A proline in a loop near the N-terminus marks the site on this target, a methylated-DNA--protein-cysteine methyltransferase from Chloroflexota. The binder is a nanobody of 118 residues. Every structure and binding outcome described here is a computed prediction, with no experimental measurement behind it.

Target sequence: MKISVTRVSATPLGPVWVAVGEKGLLAVHTHGEQDAFLGDLQRRFPQAEIAWDTPPALAAGRQIQEYLSGEREQFDIPIDWSVLTPFQRAVLQQTFAIPRGETRTYGEIAAAVGKPRAARAVGRAQATNPMPIVIPCHRVVARDGSLHGYGGFNGLETKAWLLRLEGALE

Starting nanobody: EVQLVESGGGLVQPGGSLTLSCAASGFDFSSSMMAWYRQAPGKKRELVAAINKRGIPLYMDSVKGRFTISRDNAKNSVYLQMNSLRAEDTAVYYCARFSVGEKSDISWGQGTLVTVSS

In silico complex, binder last:
Amino acid sequence: MKISVTRVSATPLGPVWVAVGEKGLLAVHTHGEQDAFLGDLQRRFPQAEIAWDTPPALAAGRQIQEYLSGEREQFDIPIDWSVLTPFQRAVLQQTFAIPRGETRTYGEIAAAVGKPRAARAVGRAQATNPMPIVIPCHRVVARDGSLHGYGGFNGLETKAWLLRLEGALE
Amino acid sequence: EVQLVESGGGLVQPGGSLTLSCAASGFDFSSSMMAWYRQAPGKKRELVAAINKRGIPLYMDSVKGRFTISRDNAKNSVYLQMNSLRAEDTAVYYCARFSVGEKSDISWGQGTLVTVSS
């Protein structure tokens, strides 16, 4: 299995590491260091051959930087959904369908996946999203509108900033 | 051709305030994301605050509530209002511009020194 990777150093979220496999996007890391990113890839894909700065990762990284700068509003990056467990896949596919500028509650996502009492499990699936920003877990908020949990760079401030960038928060 | 010129650094007592300014030229300022970074002695340069082209700010947790980033597109300038300053805020502060395109990069000014000392 071949995985294209790159480091996007020039973002307000700090460095962003991106991994793209043969079927699409595999990872976006907005926190930690390169060794943590590569260690996670090796744990998830122990047979993978890592190639740095090849076209798939460079194209995905450019789109992420354009998005964070406000120059891009939509991604054209295929996602490899097969790397997610069935429940997390269902949750993150509903999350992916949330339009830019809108939010949903954890309970709304739970209902959408056919498990209306599973809001806590939905929260865990959002918190372990391996591809934040592109799969917009920041668009899922608590029922009272509070911004609970974001595992990326600078936590809740980053979540609020992404929502403001998108016009979903004042 | 890109030029970023910081000013406003100096010596200030703990609890004090200081305003940094950055005059920009050589690029389309109104379409650019701008930031302030700082570098304390013996440490890596770190983001302090960023502001996108729509004026939406992002702050590091360590400065949130004390610092305010703003921009004036008519003057091609970005500002950092620093209040309630602490000894750990002592650093060289750099204005930064995020370039967008084929290769991500950061353009830097020469920096302005802020010293917080009693």

Numbering runs sequentially along each chain and follows no antibody scheme. The target's proline, Pro12, initially meets binder residues Met33 of CDR1, Leu47 of the framework, Leu58 of CDR2 and Phe98 of CDR3. The target also offers the aromatic rings of Phe153 and Trp161 and the acidic groups of Glu71, Glu73 and Glu157. Each candidate is made from the best design so far, called the parent, and compared with it.

## Candidate 1: positions 98 and 102

Two mutations alter CDR3: Phe98 to Tyr and Glu102 to Pro. Phe98 rests on target Ala10, Thr11 and Pro12, while Glu102 grazes target Arg62. In silico, the pair should raise affinity for the target, and both are carried forward.

Tyr98 keeps the same partners, Pro102 brushes the target's Leu58, and binder Met33 gains contact with target Leu68. Proline may stiffen the loop while tyrosine preserves the aromatic packing, but their contributions cannot be separated.

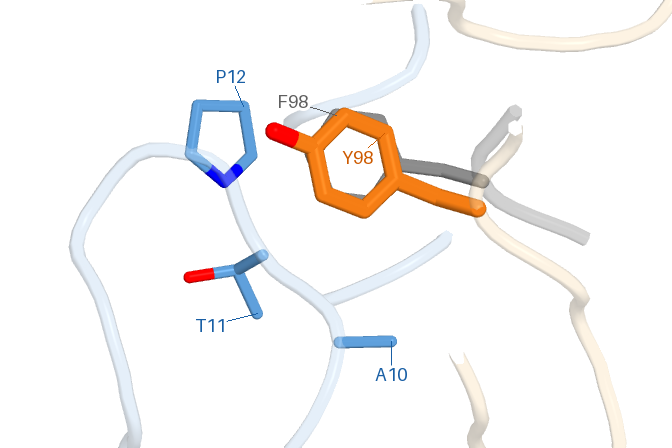
Phe98 (gray) to Tyr (orange), with target Ala10, Thr11 and Pro12 in blue. Throughout, dashed lines are the polar contacts of just the one model drawn; only those that persist from model to model count as bonds in the text.

## Candidate 2: positions 54, 104 and 106

Arg54 to His in CDR2 accompanies Ser104 to Thr and Ile106 to Tyr in CDR3. Arg54 forms a salt bridge with target Glu73, near the like charge of target Arg100. Ser104 hydrogen-bonds to the backbone of target Ser9 and Ala10, and Ile106 leans on that alanine.

This variant is predicted to be a far worse binder than the parent, which is retained. No reliable bound arrangement emerges. A lost salt bridge or crowding around target Ala10 could be responsible.

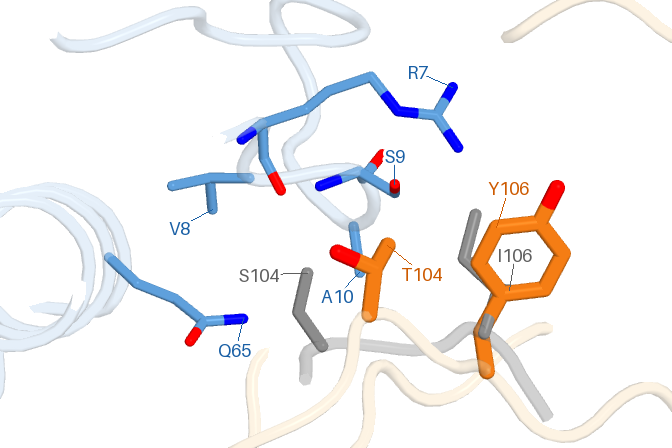
Ser104 to Thr and Ile106 to Tyr, laid onto the parent's pose beside target Arg7 through Ala10 and Gln65.

## Candidate 3: positions 98 and 100

In CDR3, Tyr98 to Phe is paired with Val100 to Thr. The tyrosine covers target Ala10 through Pro12, and the valine lies against target Gln65. This binder should bind less avidly than the parent and is set aside.

Phe98 loses target Pro12, and Thr100 only skims target Gln65 and Glu71. Binder Met33 and Asn52 also lose target Leu68 and Ser69, respectively, suggesting that one or both mutations loosen the packing beyond CDR3.

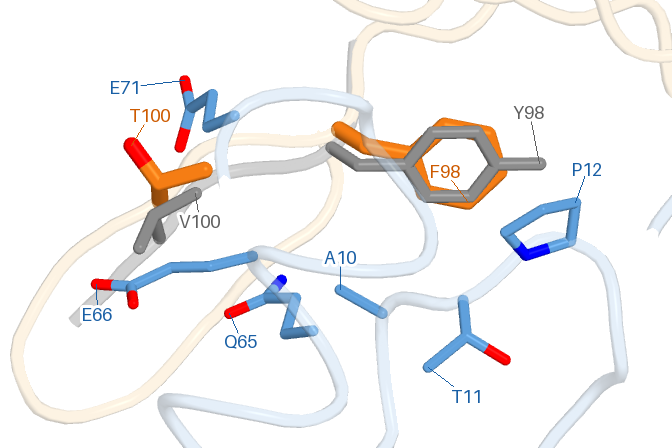
Tyr98 to Phe and Val100 to Thr, with target Ala10 through Pro12, Gln65 and Glu71.

## Candidate 4: position 98

Tyr98 to Trp enlarges the ring lying on target Ala10, Thr11 and Pro12. After this mutation, the binder is expected to bind much more loosely, so tyrosine stays. The complex cannot be modelled with confidence; perhaps the fused rings are too broad for the space against this loop.

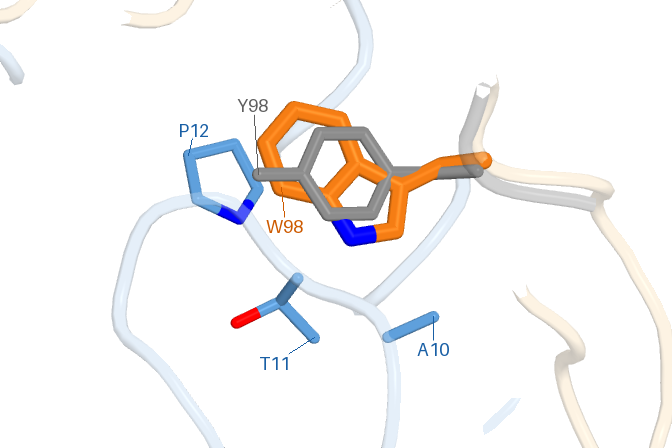
Tyr98 to Trp beside target Ala10, Thr11 and Pro12.

## Candidate 5: positions 98, 100 and 105

CDR3 receives Tyr98 to His, Val100 to Thr and Asp105 to Glu. Tyr98 covers the target's Pro12 loop, Val100 meets target Gln65, and Asp105 just reaches target Ala10. With these mutations in place, predicted engagement of the target is far worse than the parent's, and none is kept.

The nanobody's placement becomes uncertain. A smaller, more polar histidine may cover the loop poorly, although the accompanying mutations prevent a firm assignment.

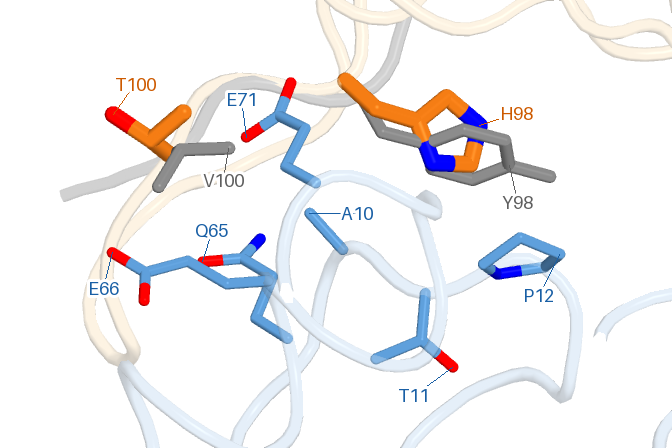
Tyr98 to His and Val100 to Thr, with target Ala10 through Pro12, Gln65 and Glu71.

## Candidate 6: positions 58 and 104

The binder's Leu58, in CDR2, contacts target Trp161, and its Ser104 bonds to the target backbone at Ser9 and Ala10. When Leu58 to Val and Ser104 to Trp are introduced, computed binding is greatly weakened, and the parent stands.

There is no dependable structure to interpret. Valine may be too short to reach target Trp161, while the new tryptophan replaces a small hydrogen-bonding group with considerable bulk.

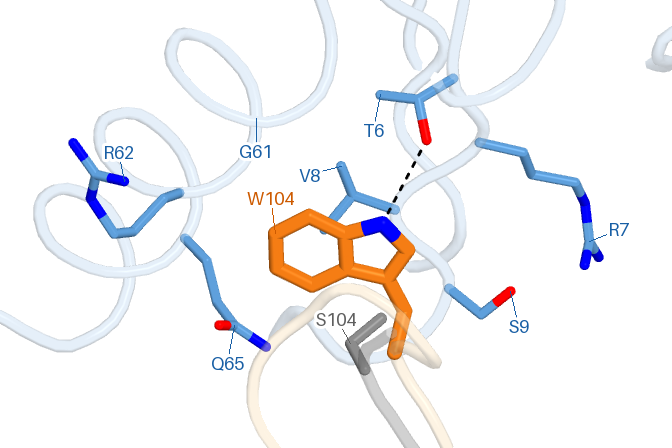
Ser104 to Trp, with target Thr6 through Ser9, Gly61, Arg62 and Gln65.

## Candidate 7: positions 54 and 58

Arg54 to His and Leu58 to Val now come together in CDR2, replacing the partners of target Glu73 and Trp161, respectively. In silico, they should sharply lower affinity, and both are discarded.

No convincing binding mode is found. Since CDR3 is unchanged, these CDR2 mutations suffice to disrupt the modelled complex, possibly because both shorten side chains that reach the target.

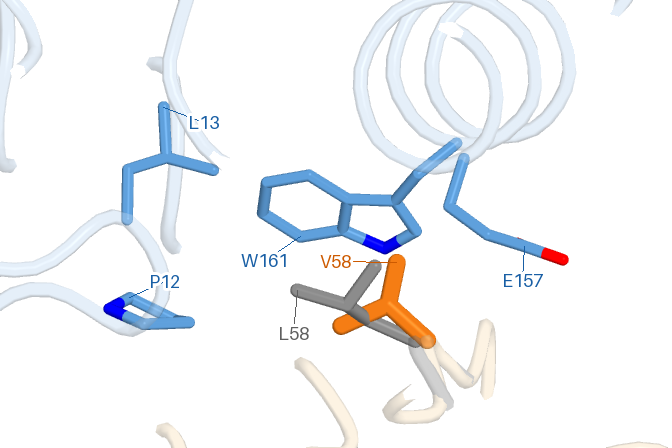
Binder Leu58 to Val, laid onto the parent's pose near target Pro12, Leu13, Glu157 and Trp161.

## Candidate 8: position 105

Asp105 to Glu lengthens a CDR3 side chain in glancing contact with target Ala10. The variant is predicted to be about as good a binder as the parent, which remains in place.

Glutamate keeps the same charge and marginal contact, probably explaining the tolerance. This points to the mutations at 98 and 100 as the likelier trouble in candidate 5.

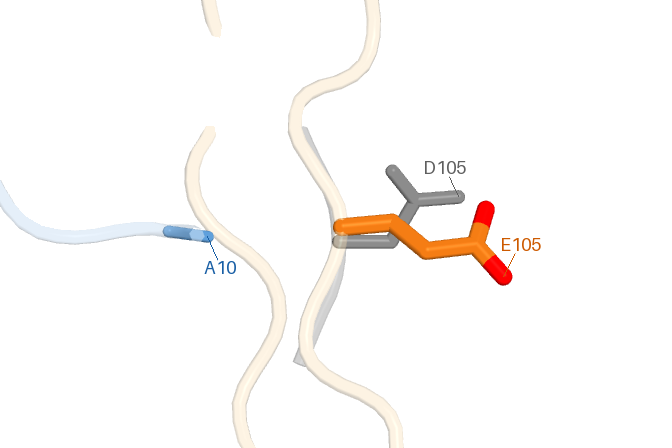
Asp105 to Glu beside target Ala10.

## Candidate 9: position 33

Met33 to Thr changes a CDR1 residue nestled among target Pro12, Leu68, Ser69 and Trp161. The binder with threonine should bind far less avidly than the parent, so methionine is kept.

The model settles on no clear arrangement. A short, branched, polar side chain probably cannot span these separate segments of the target as methionine does.

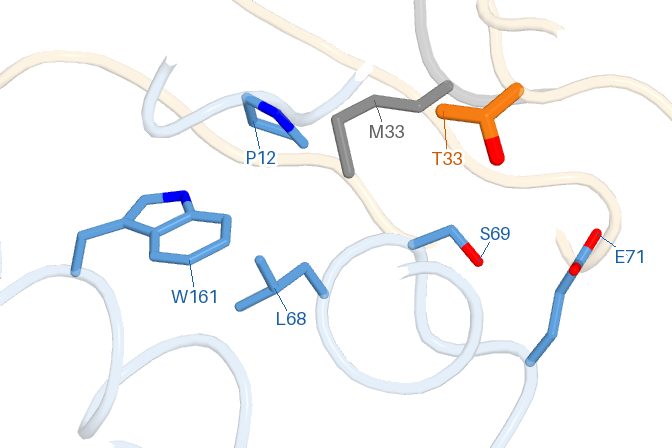
Met33 to Thr among target Pro12, Leu68, Ser69, Glu71 and Trp161.

## Candidate 10: position 33

Met33 to Trp puts a larger residue in the same space between target Pro12, Leu68, Ser69 and Trp161. After this mutation, the binder is expected to bind much more loosely, and the parent is unchanged.

Again the bound position is unresolved. Taken with threonine, the result suggests that this space needs a long, slender, flexible side chain.

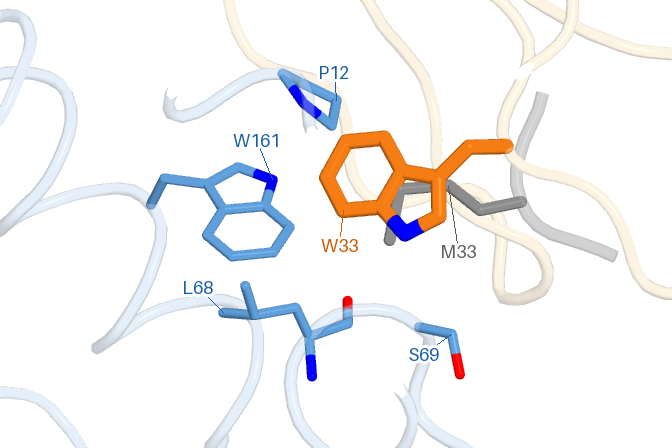
Met33 to Trp among target Pro12, Leu68, Ser69 and Trp161.

## Candidate 11: position 54

Arg54 to Met removes the CDR2 charge that pairs with target Glu73 and lies near target Arg100. With methionine in place, the target is predicted to be engaged worse than by the parent, so arginine stays.

Met54 makes only faint contact with target Gly70 and Leu165. Losing the salt bridge apparently costs more than is gained by relieving any repulsion.

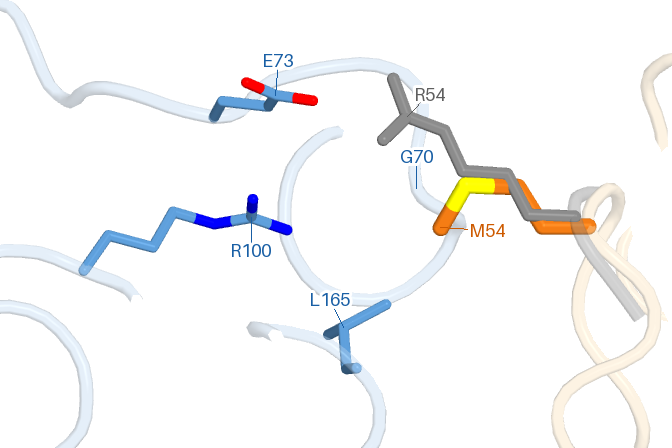
Arg54 to Met, with target Gly70, Glu73, Arg100 and Leu165.

## Candidate 12: positions 28, 52 and 98

Each CDR takes a mutation: Asp28 to Thr, Asn52 to Leu and Tyr98 to Phe. Asp28 has no consistent target partner, Asn52 meets target Ser69, and Tyr98 covers the target's Pro12 loop. When all three are introduced, modelled binding is weakened, and none is adopted.

Thr28 remains out of contact, Leu52 meets target Leu165 instead, and Phe98 still covers the loop. Binder Met33 loses target Leu68, as in candidate 3. Both results hint at a preference for tyrosine at 98, but neither isolates it.

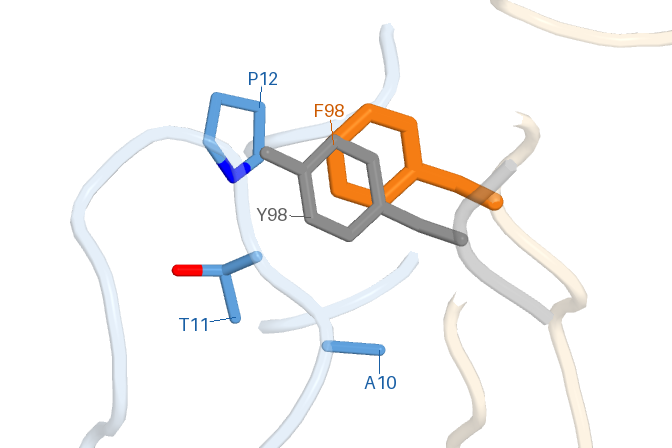
Tyr98 to Phe beside target Ala10, Thr11 and Pro12.

## Candidate 13: position 59

Tyr59 to Asp replaces a CDR2 residue that lightly touches target Asn154 and Glu157. In silico, this should lower affinity, and tyrosine is retained.

Asp59 finds no stable partner, and binder Met33 again loses target Leu68. The new charge may be repelled by target Glu157, or the ring may have supported the nanobody's own structure. The contacts do not settle the question.

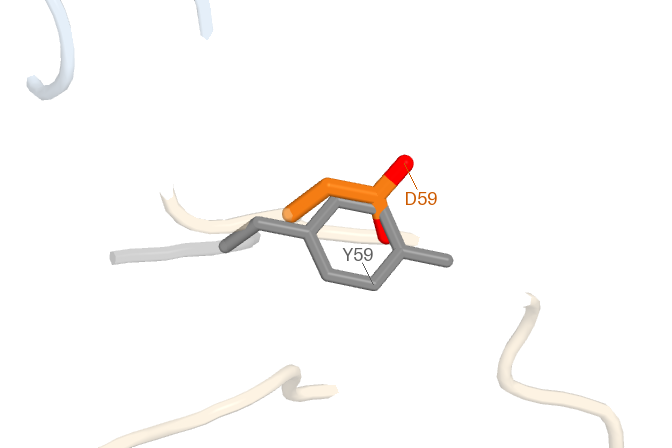
Tyr59 to Asp, with no target residue near enough to be drawn.

## Candidate 14: position 53

Lys53 to Arg conserves a positive charge in CDR2. In the parent, the lysine lies against target Gly70 and Glu71 and shares a backbone-to-backbone hydrogen bond with target Ser69. The variant is predicted to be a better binder and becomes the parent.

Arg53 keeps those contacts, adds packing against target Ser69 and forms a salt bridge with target Glu71. The backbone of binder Gly101 also gains a hydrogen bond to target Gln65. Arginine's longer reach and broad charged group probably suit the glutamate better.

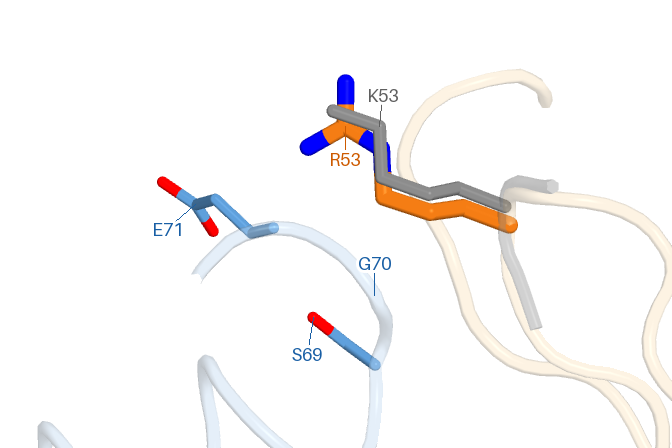
Lys53 to Arg beside target Ser69, Gly70 and Glu71.

## Candidate 15: positions 33 and 57

Met33 to His in CDR1 is combined with Pro57 to Phe in CDR2. Met33 spans target Pro12, Leu68, Ser69 and Trp161, whereas Pro57 only grazes target Trp161 and Arg164. This binder should bind far less avidly than the parent and is dropped.

No trustworthy complex results. A poor fit for histidine would agree with the other replacements of Met33, though removing the proline could also reshape CDR2.

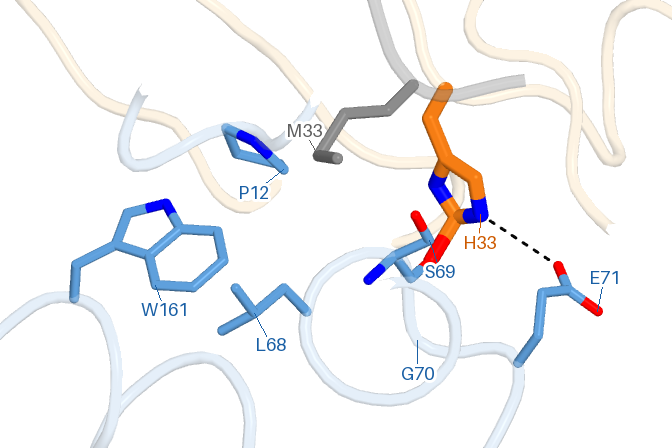
Met33 to His among target Pro12, Leu68 through Glu71 and Trp161.

## Candidate 16: position 99

Ser99 to Gly removes the side chain from a CDR3 residue that scarcely meets target Ala10 and Gln65. After this mutation, the binder is expected to bind much more tightly, and glycine is carried forward.

The Gly99 backbone hydrogen-bonds to target Gln65, and binder Pro102 settles on the target's helix at Leu58, Gly61 and Arg62. In exchange, binder Met33, Leu47 and Ser104 lose their respective contacts with target Trp161, Pro12 and Ser9. Glycine's conformational freedom probably lets CDR3 fit closer to the helix.

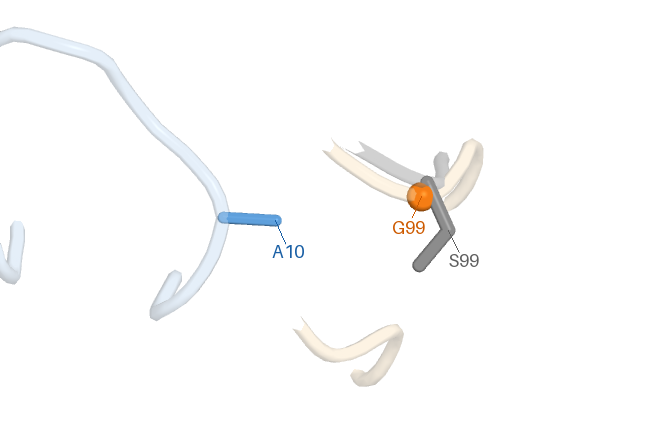
Ser99 to Gly beside target Ala10.

## Candidate 17: positions 31, 58 and 105

The mutations are Ser31 to Arg in CDR1, Leu58 to Tyr in CDR2 and Asp105 to Glu in CDR3. Ser31 has no lasting target contact, binder Leu58 rests on target Pro12, Glu157 and Trp161, and Asp105 brushes target Ser9 and Ala10. With all three in place, the target is predicted to be engaged better than by the parent, and all are kept.

Arg31 forms a salt bridge with target Glu71. Tyr58 fits among target Pro12, Leu13, Phe153 and Trp161, and both touches and hydrogen-bonds to target Asn154 and Thr158. Binder Leu47 regains target Pro12, while Pro102 loses target Gly61. Glu105 stays peripheral and is neutral alone in candidate 8, so Arg31 and Tyr58 are the likelier contributors, in unknown proportions.

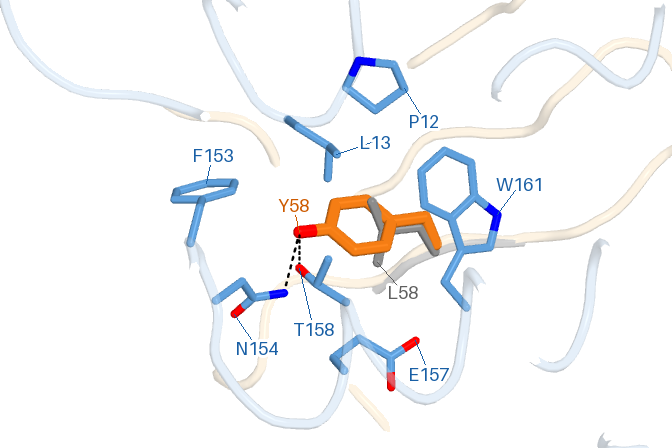
Binder Leu58 to Tyr among target Pro12, Leu13, Phe153, Asn154, Thr158 and Trp161.

## What the predictions favor

Candidate 17 is the best design overall, with predicted binding far better than the starting nanobody's. It carries Ser31 to Arg, Lys53 to Arg, Leu58 to Tyr, Phe98 to Tyr, Ser99 to Gly, Glu102 to Pro and Asp105 to Glu.

Final sequence: EVQLVESGGGLVQPGGSLTLSCAASGFDFSRSMMAWYRQAPGKKRELVAAINRRGIPYYMDSVKGRFTISRDNAKNSVYLQMNSLRAEDTAVYYCARYGVGPKSEISWGQGTLVTVSS

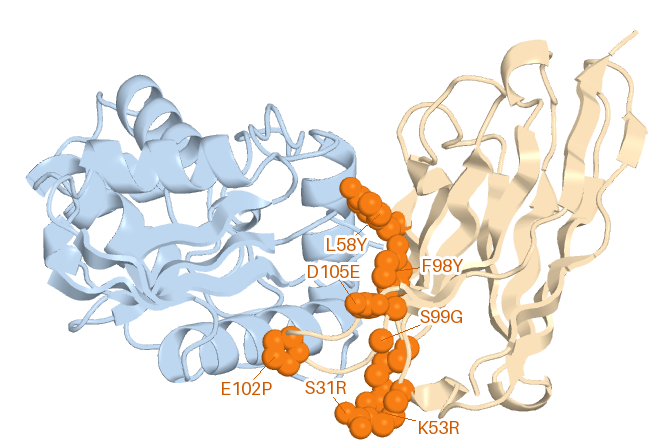
The final complex, with the target pale blue, the binder pale orange and side chains that differ from the start as orange spheres.

The predictions favor enclosing target Pro12 with a flexible methionine at binder position 33 and tyrosines at 58 and 98, with Tyr58 also supplying hydrogen bonds. They favor arginines at binder positions 31 and 53, facing target Glu71. Arginine is also preferred at 54, although in the final model it rests on target Gly70 without its earlier salt bridge. In CDR3, they favor glycine at 99 and proline at 102 against the target's helix, while 105 accepts either acidic residue.

The mutations to avoid, on these predictions, are a short polar or bulky residue at binder position 33, tryptophan at 98, loss of the charge at 54 and aspartate at 59. Valine at 58, histidine at 98 and larger residues at 104 are also suspect, though each is seen only alongside other mutations.